Substitutions in an antibody Fv directed at DNA polymerase III subunit chi

The target is DNA polymerase III subunit chi from Neisseriales: MTQIDFYHHVADPAGFACRLAATVIRHGERLTVLLADEAALAGFDTRLWSFPPQGFVPHVRLDDPLAAETPVLLTTALPATPVTGVLLNLSLGEPANFTAYPRILEIVGEDDAQLARARDVARAYKRAGLDTTYHDMAGR

The starting Fv is: VH: QVQLVQSGAEVKKPGASVKVSCKASGYRFRYSFMNWVRQAPGQGLEWMGEIAFAGGSTYYDEKFQGRVTMTRDTSISTAYMELSRLRSDDTAVYYCARSKWLEDGYFDYWGQGTTVTVSS VL: DIQMTQSPSFLSASVGDRVTITCRASQSIYSYLAWYQQKPEKAPKRLIYKASNLASGVPSRFSGSGSGTEFTLTISSLQPEDFATYYCQQSSDEPTTFGQGTKLEIK

A model of the two together, with the target as the first chain:
């Protein structure tokens, strides 16, 4: 059954996403990051390259020839066959076929648009009956 | 401590409108929904709709679509419910009730209720 | 819309009794159910959320159980202040809906 983790009250969502990616690879797991569009993907790619040297995060696009060997994968569209490992959802809504994934991470910033998006995504997971955990990141 | 304080009782004629206020205090109102629930005399609870304090988005039960308008004024932490084209079967106690913006749908604090009487 | 049906509609009981009220959903609502207590001329008060979680300040004699379509509220030893009307409410899908209520009266 899919596990959902919401991290909310996040002051810097892109920076937090980079820290999550680093944590996932330190634990020997794979992470797929779903972004809303190519501009968002390019922006996040830039943030990953800017991440502190001691925490460098090996990453490629999901369709890259090196994808099988790379712990962090970036995409704007999920394949018909679900990718193994953790899914970090940085897109505008819930992922397609989300019940096929064992774990999904959600990050919620502080502005009204992100709050409205998070509510809609959380309701979609609720309608599917998923186990959802909410992590309050205020003051972190 | 969390408080929801509603405006006073109203007596209206059929065809009129009523606007009920609900002032919130004692919490970070931005991270919540305000729900409106009514109860006709001797009857059960009926959910009417919700408004998000952040962004102001609304969702109304289809029974009230076209007659209900929910608004909020974030500067005074107040939500409003307006019901138009009143009928005698709109006579009820109207409650505001808070839910959290995530893990929503559970009404943890309720206003005292506002009695609206619609009679000819 | 998801219909919520409570049983019984009326229940007569004595102080000290164990009381069980049931709520049935017209489709699975998983664990997205709350229980409320309402006394005459008062707003409802939340007792239980997410089927089994006791709300803050609610006495431990109240408990909730169930998932899917069948849910129960149990009062283990009825107290004088527990005579009220009880409502279940599903929050699985919009519009959120309430059961018709169970009036618990003194025998």
């Amino acid at each position: 059954m899919t596990q959902i983790d919401f991290y909310h009250h996040v002051a810097d969502p892109a920076g937090f996403a980079c820290r999550l990616a680093a944590t996932v690879i330190r634990h020997g797991e794979r992470l797929t990051v779903l972004l809303a569009d190519e501009a968002a993907l390019a922006g996040f790619d830039t943030r990953l390259w800017s991440f502190p040297p001691q925490g460098f995060v090996p990453h490629v696009r999901l369709d890259d020839p090196l994808a099988a060997e790379t712990p962090v994968l970036l995409t704007t569209a999920l394949p018909a066959t679900p990718v193994t490992g953790v899914l970090l959802n940085l897109s505008l809504g819930e992922p397609a076929n989300f019940t096929a994934y064992p774990r999904i991470l959600e990050i919620v910033g502080e502005d009204d648009a992100q709050l409205a998006r998070a509510r809609d995504v959380a309701r979609a997971y609720k309608r599917a009956g998923l186990d959802t955990t909410y992590h309050d990141m205020a003051g972190r | 401590q969390v408080q929801l304080v509603q405006s006073g009782a109203e007596v209206k004629k059929p065809g009129a409108s009523v606007k009920v206020s609900c002032k919130a205090s004692g919490y970070r109102f931005r991270y919540s929904f305000m729900n409106w629930v009514r109860q006709a005399p001797g009857q059960g609870l009926e959910w009417m709709g919700e408004i998000a304090f952040a962004g102001g988005s609304t969702y109304y039960d289809e029974k009230f679509q076209g007659r209900v308008t929910m608004t909020r004024d974030t500067s005074i932490s107040t939500a409003y419910m307006e019901l138009s084209r009143l009928r005698s079967d709109d006579t009820a106690v109207y409650y505001c009730a808070r839910s959290k913006w995530l893990e929503d749908g559970y009404f943890d604090y309720w206003g005292q209720g506002t009695t609206v009487t619609v009679s000819s | 819309d998801i219909q919520m049906t409570q049983s019984p509609s009326f229940l007569s009981a004595s102080v000290g009794d164990r009381v069980t009220i049931t709520c049935r959903a017209s489709q699975s609502i998983y664990s997205y159910l709350a229980w409320y207590q309402q006394k005459p001329e008062k707003a409802p008060k939340r007792l239980i959320y997410k089927a089994s979680n006791l709300a803050s300040g609610v006495p431990s004699r109240f408990s909730g159980s169930g998932s899917g379509t069948e849910f129960t509220l149990t009062i283990s030893s009825l107290q004088p202040e527990d005579f009220a009307t009880y409502y279940c409410q599903q929050s699985s899908d919009e519009p959120t809906t309430f059961g018709q209520g169970t009036k618990l009266e003194i025998k």

All structures and binding outcomes here are predictions, with no experimental measurements behind them.

The first variant combines H:G55A and H:S57Y and is predicted to diminish binding sharply. (H: and L: mark the sequentially numbered heavy and light chains; target residues have no prefix.) In the starting design, H:G55 grazes D112 and H:S57 hydrogen-bonds to R119. Larger side chains may crowd this region, but the variant cannot be placed reliably on the target. The starting design remains the template, the best design so far, from which the next variant is made.

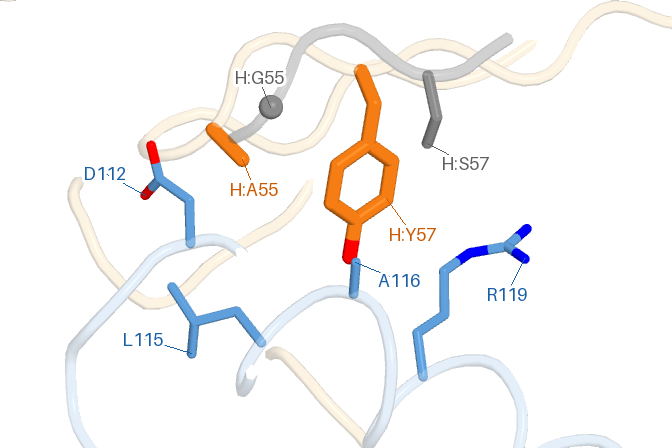
H:S57Y and H:G55A near D112, L115, A116 and R119, with old side chains gray, new ones orange and target residues blue. Each close-up shows one of several predicted models, with close polar atoms joined by dashes; only those that persist from model to model count as bonds in the text.

With H:A54T, H:W101K and H:L102F, predicted binding is greatly diminished. In the template, H:A54 rests on L115, H:W101 on V108 and L115, and H:L102 on H8, A118 and Y134. A charged lysine plausibly suits this largely nonpolar surface poorly, although without a dependable model or separate tests no one substitution can be blamed.

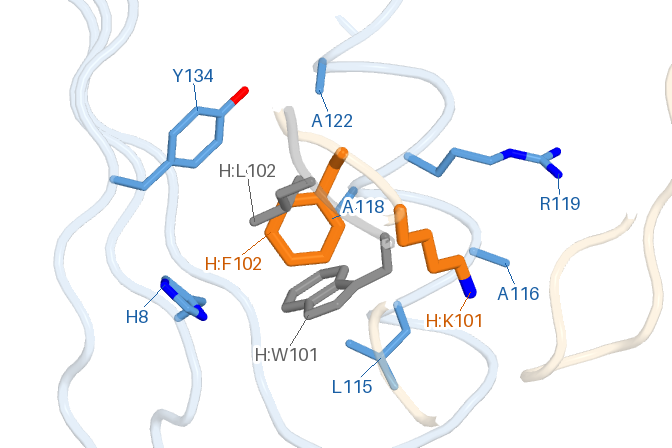
H:L102F and H:W101K beside H8, L115, A118 and Y134.

Together, H:E50Q, H:A54R and L:S92E are predicted to diminish binding severely. Glutamine lacks the charge with which H:E50 forms a salt bridge to R123, arginine adds bulk beside L115, and glutamate replaces a serine that only brushes K126 and R127. The variant's binding mode is uncertain, so its new contacts are unknown.

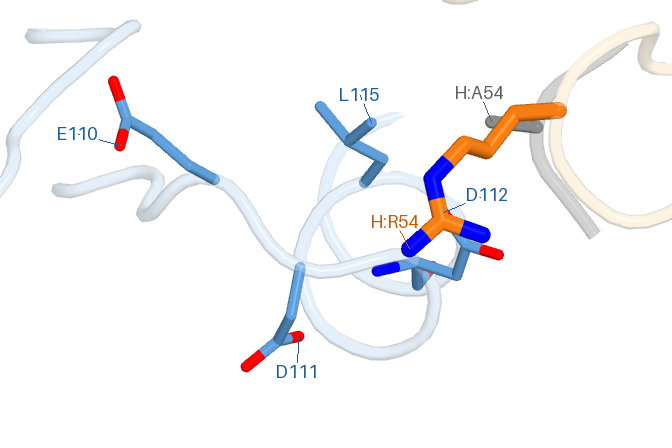
H:A54R, laid onto the template's pose, near E110, D111, D112 and L115.

Pairing H:S57D with L:Y30H is predicted to boost binding. Aspartate turns the serine's hydrogen bond to R119 into a salt bridge. Where tyrosine lay against A128 and G129, histidine keeps the G129 contact and hydrogen-bonds to the R127 backbone. Either gain may outweigh the loss of the salt bridges from L:D93 and L:E94 to R127. Both substitutions enter the template.

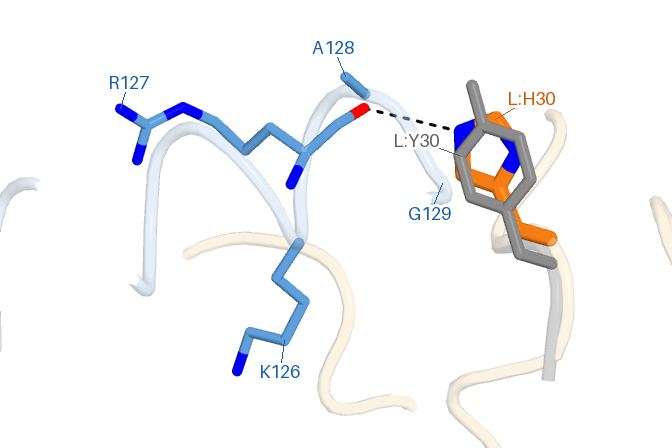
L:Y30H beside K126, R127, A128 and G129.

A variant carrying H:G55N, H:W101I and L:Y32L is predicted to diminish binding. It replaces the glycine near D112 and two aromatic residues: H:W101, here lying against L115 and R119 and hydrogen-bonded to the L115 backbone, and L:Y32, which contacts K126 and hydrogen-bonds to the L130 backbone. Aliphatic side chains cannot make those bonds, a possible cause that the uncertain model cannot confirm.

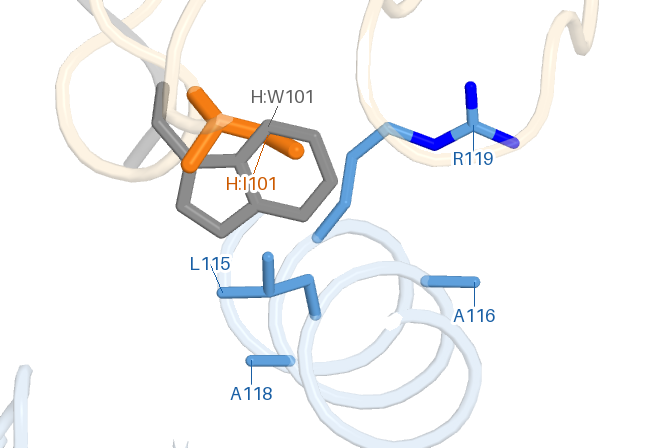
H:W101I beside L115, A116, A118 and R119.

For H:E103G with H:D104Q, the prediction is strongly diminished binding. In the template, H:E103 leans on Y134, while H:D104 forms salt bridges with R123 and K126. No reliable complex emerges, but removing two acidic residues may leave the loop less suited to this basic helix.

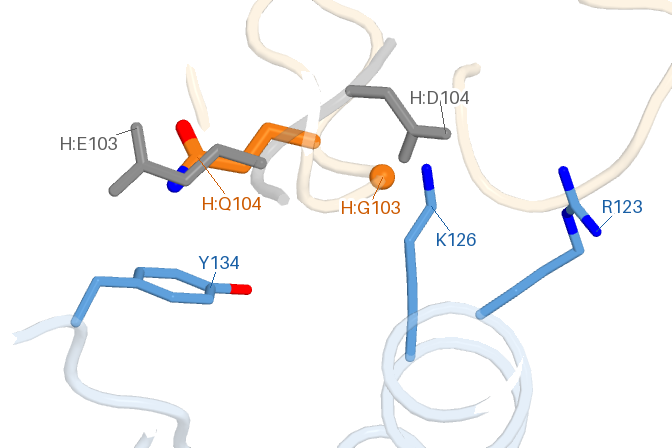
H:D104Q and H:E103G near R123, K126 and Y134.

L:S92K alone leaves predicted binding essentially unchanged. Lysine, like serine, only skims K126 and R127, which may be why its positive charge is tolerated. The template keeps serine.

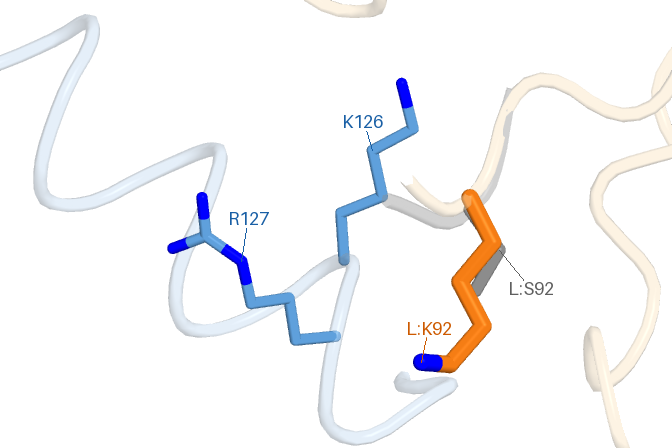
L:S92K near K126 and R127.

Introducing H:L102A and H:E103R is predicted to diminish binding markedly. Alanine is probably too short to fill the space that leucine occupies among F6, H8, A118 and Y134, and arginine reverses the charge of the neighbouring residue on Y134. Either could be responsible, and the variant has no trustworthy bound structure.

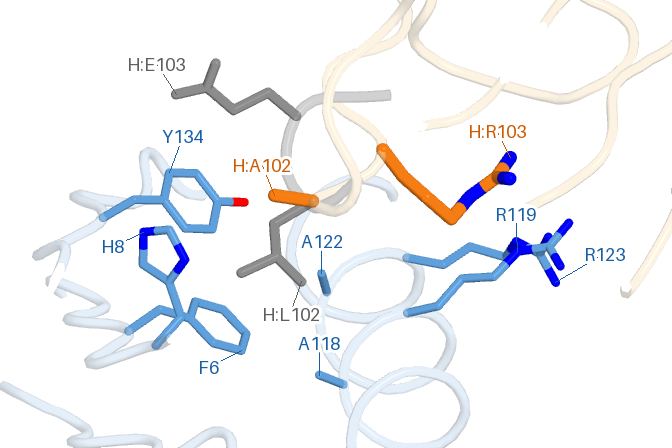
H:L102A and H:E103R beside F6, H8, A118 and Y134.

The substitution H:A52L is predicted to boost binding. Alanine makes only glancing contact with R119, and leucine with A116 and R119. Elsewhere, H:R30 settles against L115 and L:D93 regains its salt bridge to R127. The local contacts explain little, so the benefit may come from a small shift in how the Fv sits. Leucine joins the template.

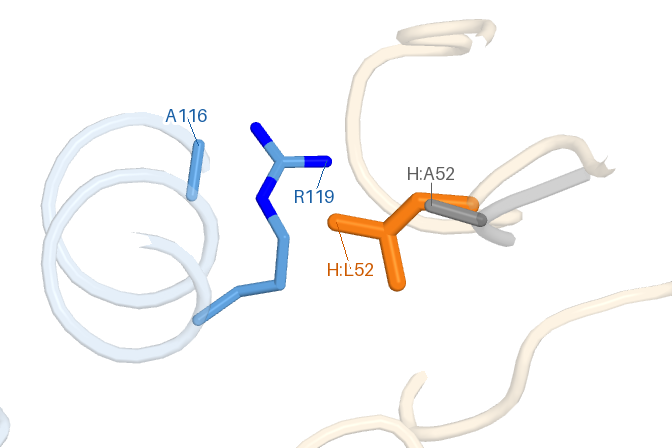
H:A52L near A116 and R119.

With H:D104S, predicted binding diminishes. Aspartate scarcely reaches K126 in this template's model, whereas serine hydrogen-bonds to it through both backbone and side chain, so the contacts do not account for the result. Weaker long-range attraction to the basic helix is one possibility.

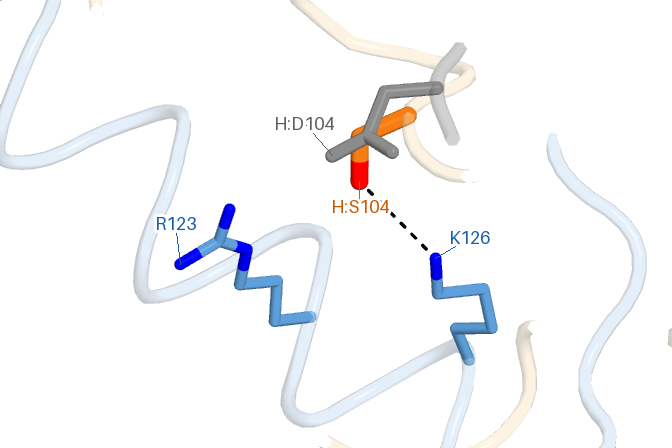
H:D104S near R123 and K126.

Combining H:A54R and H:W101L is predicted to diminish binding greatly. Unlike the lightly touching alanine, arginine presses on D112 and L115. It forms a salt bridge with D112, while H:R30 loses both its own bridge to D112 and its L115 contact, suggesting that the arginines compete. At H:101, contacts with V108, L115 and A118 give way to contacts with L115 and R119.

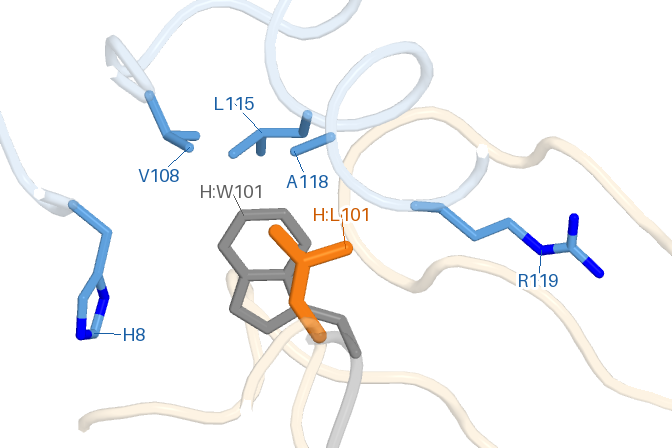
H:W101L, in the variant with H:A54R, beside V108, L115, A118 and R119.

H:W101L by itself is predicted to boost binding, and it is carried forward. Leucine again lies against L115 and R119, and H:R28 gains a hydrogen bond to the target's H9, although H:R30 leaves L115 and L:D93 loses its R127 salt bridge. The smaller hydrophobic side chain may fit the helix more comfortably. The comparison points to H:A54R as the harmful member of the preceding pair, perhaps because it draws D112 away from H:R30.

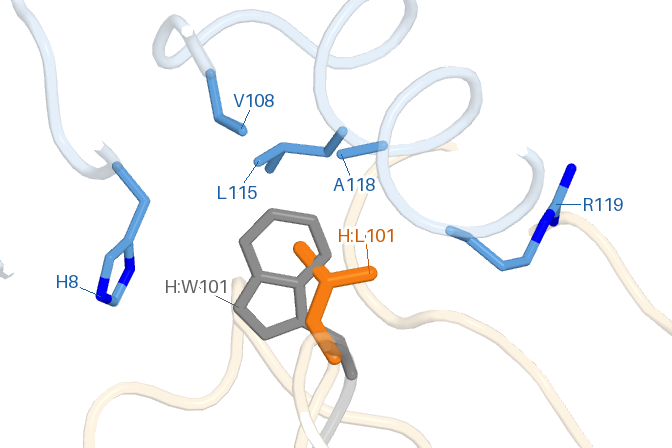
H:W101L alone beside V108, L115, A118 and R119.

H:E50D, which shortens the side chain by one methylene, is predicted to diminish binding. Both acids form a salt bridge with R123, so the contacts offer no clear explanation; glutamate may simply reach it with better geometry.

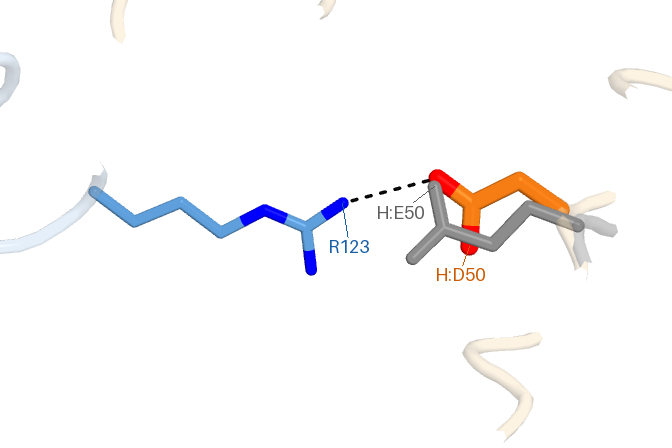
H:E50D beside R123.

The reversion L:H30Y has no appreciable effect on predicted binding. Both rings lie on A128 and G129. Tyrosine gives up the hydrogen bond to the R127 backbone while L:D93 recovers its salt bridge to R127, and these changes may cancel. Histidine stays in the template, though the result hints that H:S57D supplied the earlier joint gain.

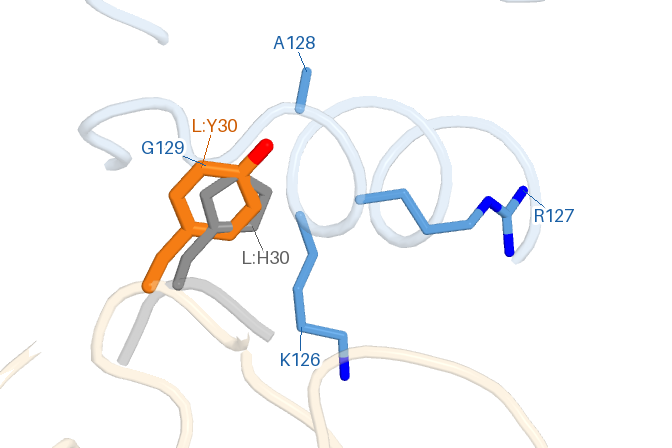
L:H30Y beside K126, R127, A128 and G129.

Jointly, L:H30F, L:S91R and L:S92E are predicted to diminish binding. Phenylalanine stays on A128 and G129 but lacks histidine's hydrogen bond, and glutamate comes to rest on R127. L:R91 keeps its backbone hydrogen bond to K126 while bringing positive charge close to R123 and K126. Repulsion is a plausible cause, but the heavy chain also rearranges: H:D57 loses its salt bridge to R119 as H:E50 gains one.

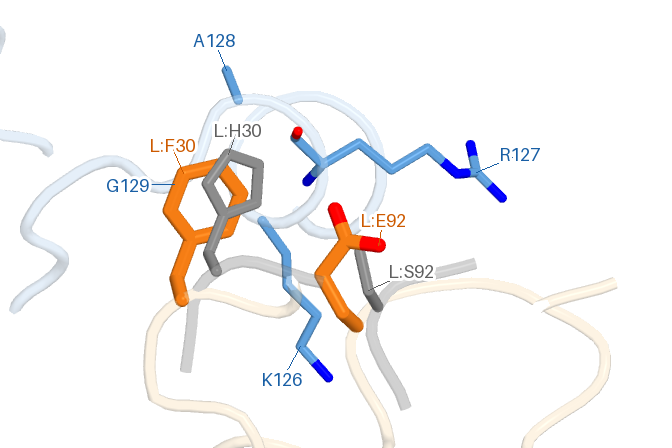
L:H30F and L:S92E near K126, R127, A128 and G129.

A variant with H:F53A, H:E103G and L:S92K is predicted to boost binding and becomes the template. H:53 has no persistent target contact before or after, glycine largely relinquishes Y134, and lysine lies closer against R127 than serine did. H:D104 trades its bonds to R123 and K126 for a hydrogen bond to Y134, and H:L52 closes on A116. Glycine may let the loop resettle, but the gain cannot be assigned to one substitution. Its tolerance here suggests that H:D104Q, or losing both acids at once, lay behind the earlier drop with H:E103G.

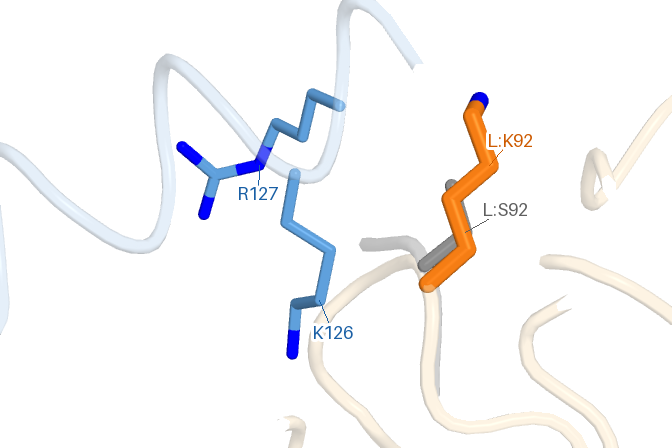
L:S92K, in the variant with H:F53A and H:E103G, beside K126 and R127.

This variant is the best overall and is predicted to bind far better than the starting design: VH: QVQLVQSGAEVKKPGASVKVSCKASGYRFRYSFMNWVRQAPGQGLEWMGEILAAGGDTYYDEKFQGRVTMTRDTSISTAYMELSRLRSDDTAVYYCARSKLLGDGYFDYWGQGTTVTVSS VL: DIQMTQSPSFLSASVGDRVTITCRASQSIHSYLAWYQQKPEKAPKRLIYKASNLASGVPSRFSGSGSGTEFTLTISSLQPEDFATYYCQQSKDEPTTFGQGTKLEIK

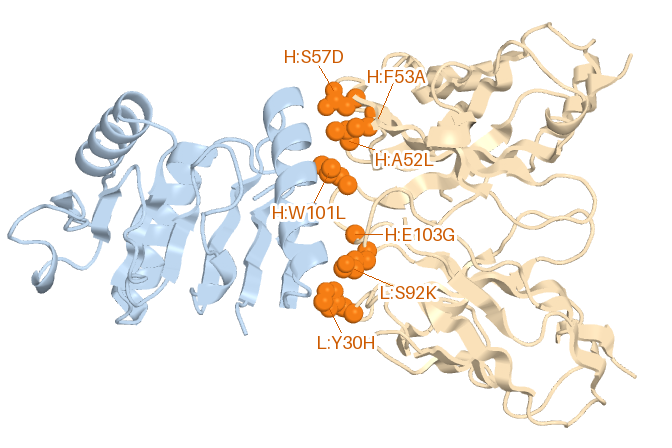
The final complex, with the target pale blue, the binder pale orange and side chains that differ from the start as orange spheres.

The predictions favor a binder that covers the target's nonpolar patch and meets its basic helix with acidic side chains. On the patch, they favor leucine at H:101 against L115 and R119, at H:102 against F6, H8 and Y134, and at H:52 near A116. Along the helix, they favor aspartate at H:57 for R119, glutamate rather than aspartate at H:50 for R123, and aspartate at H:104 near K126 and Y134. L:D93 and L:E94, never varied, supply further modelled salt bridges. Histidine or tyrosine serves at L:30 over A128 and G129, and L:Y32 is retained against K126.

H:53, H:103 and L:92 appear more permissive. The predictions argue for keeping H:54 small, so that H:R30 can pair with D112, and against neutralizing H:104. More tentatively, since these changes appear only in combination, they disfavor enlarging H:G55, shrinking H:L102, or placing positive charge at H:101 or L:91.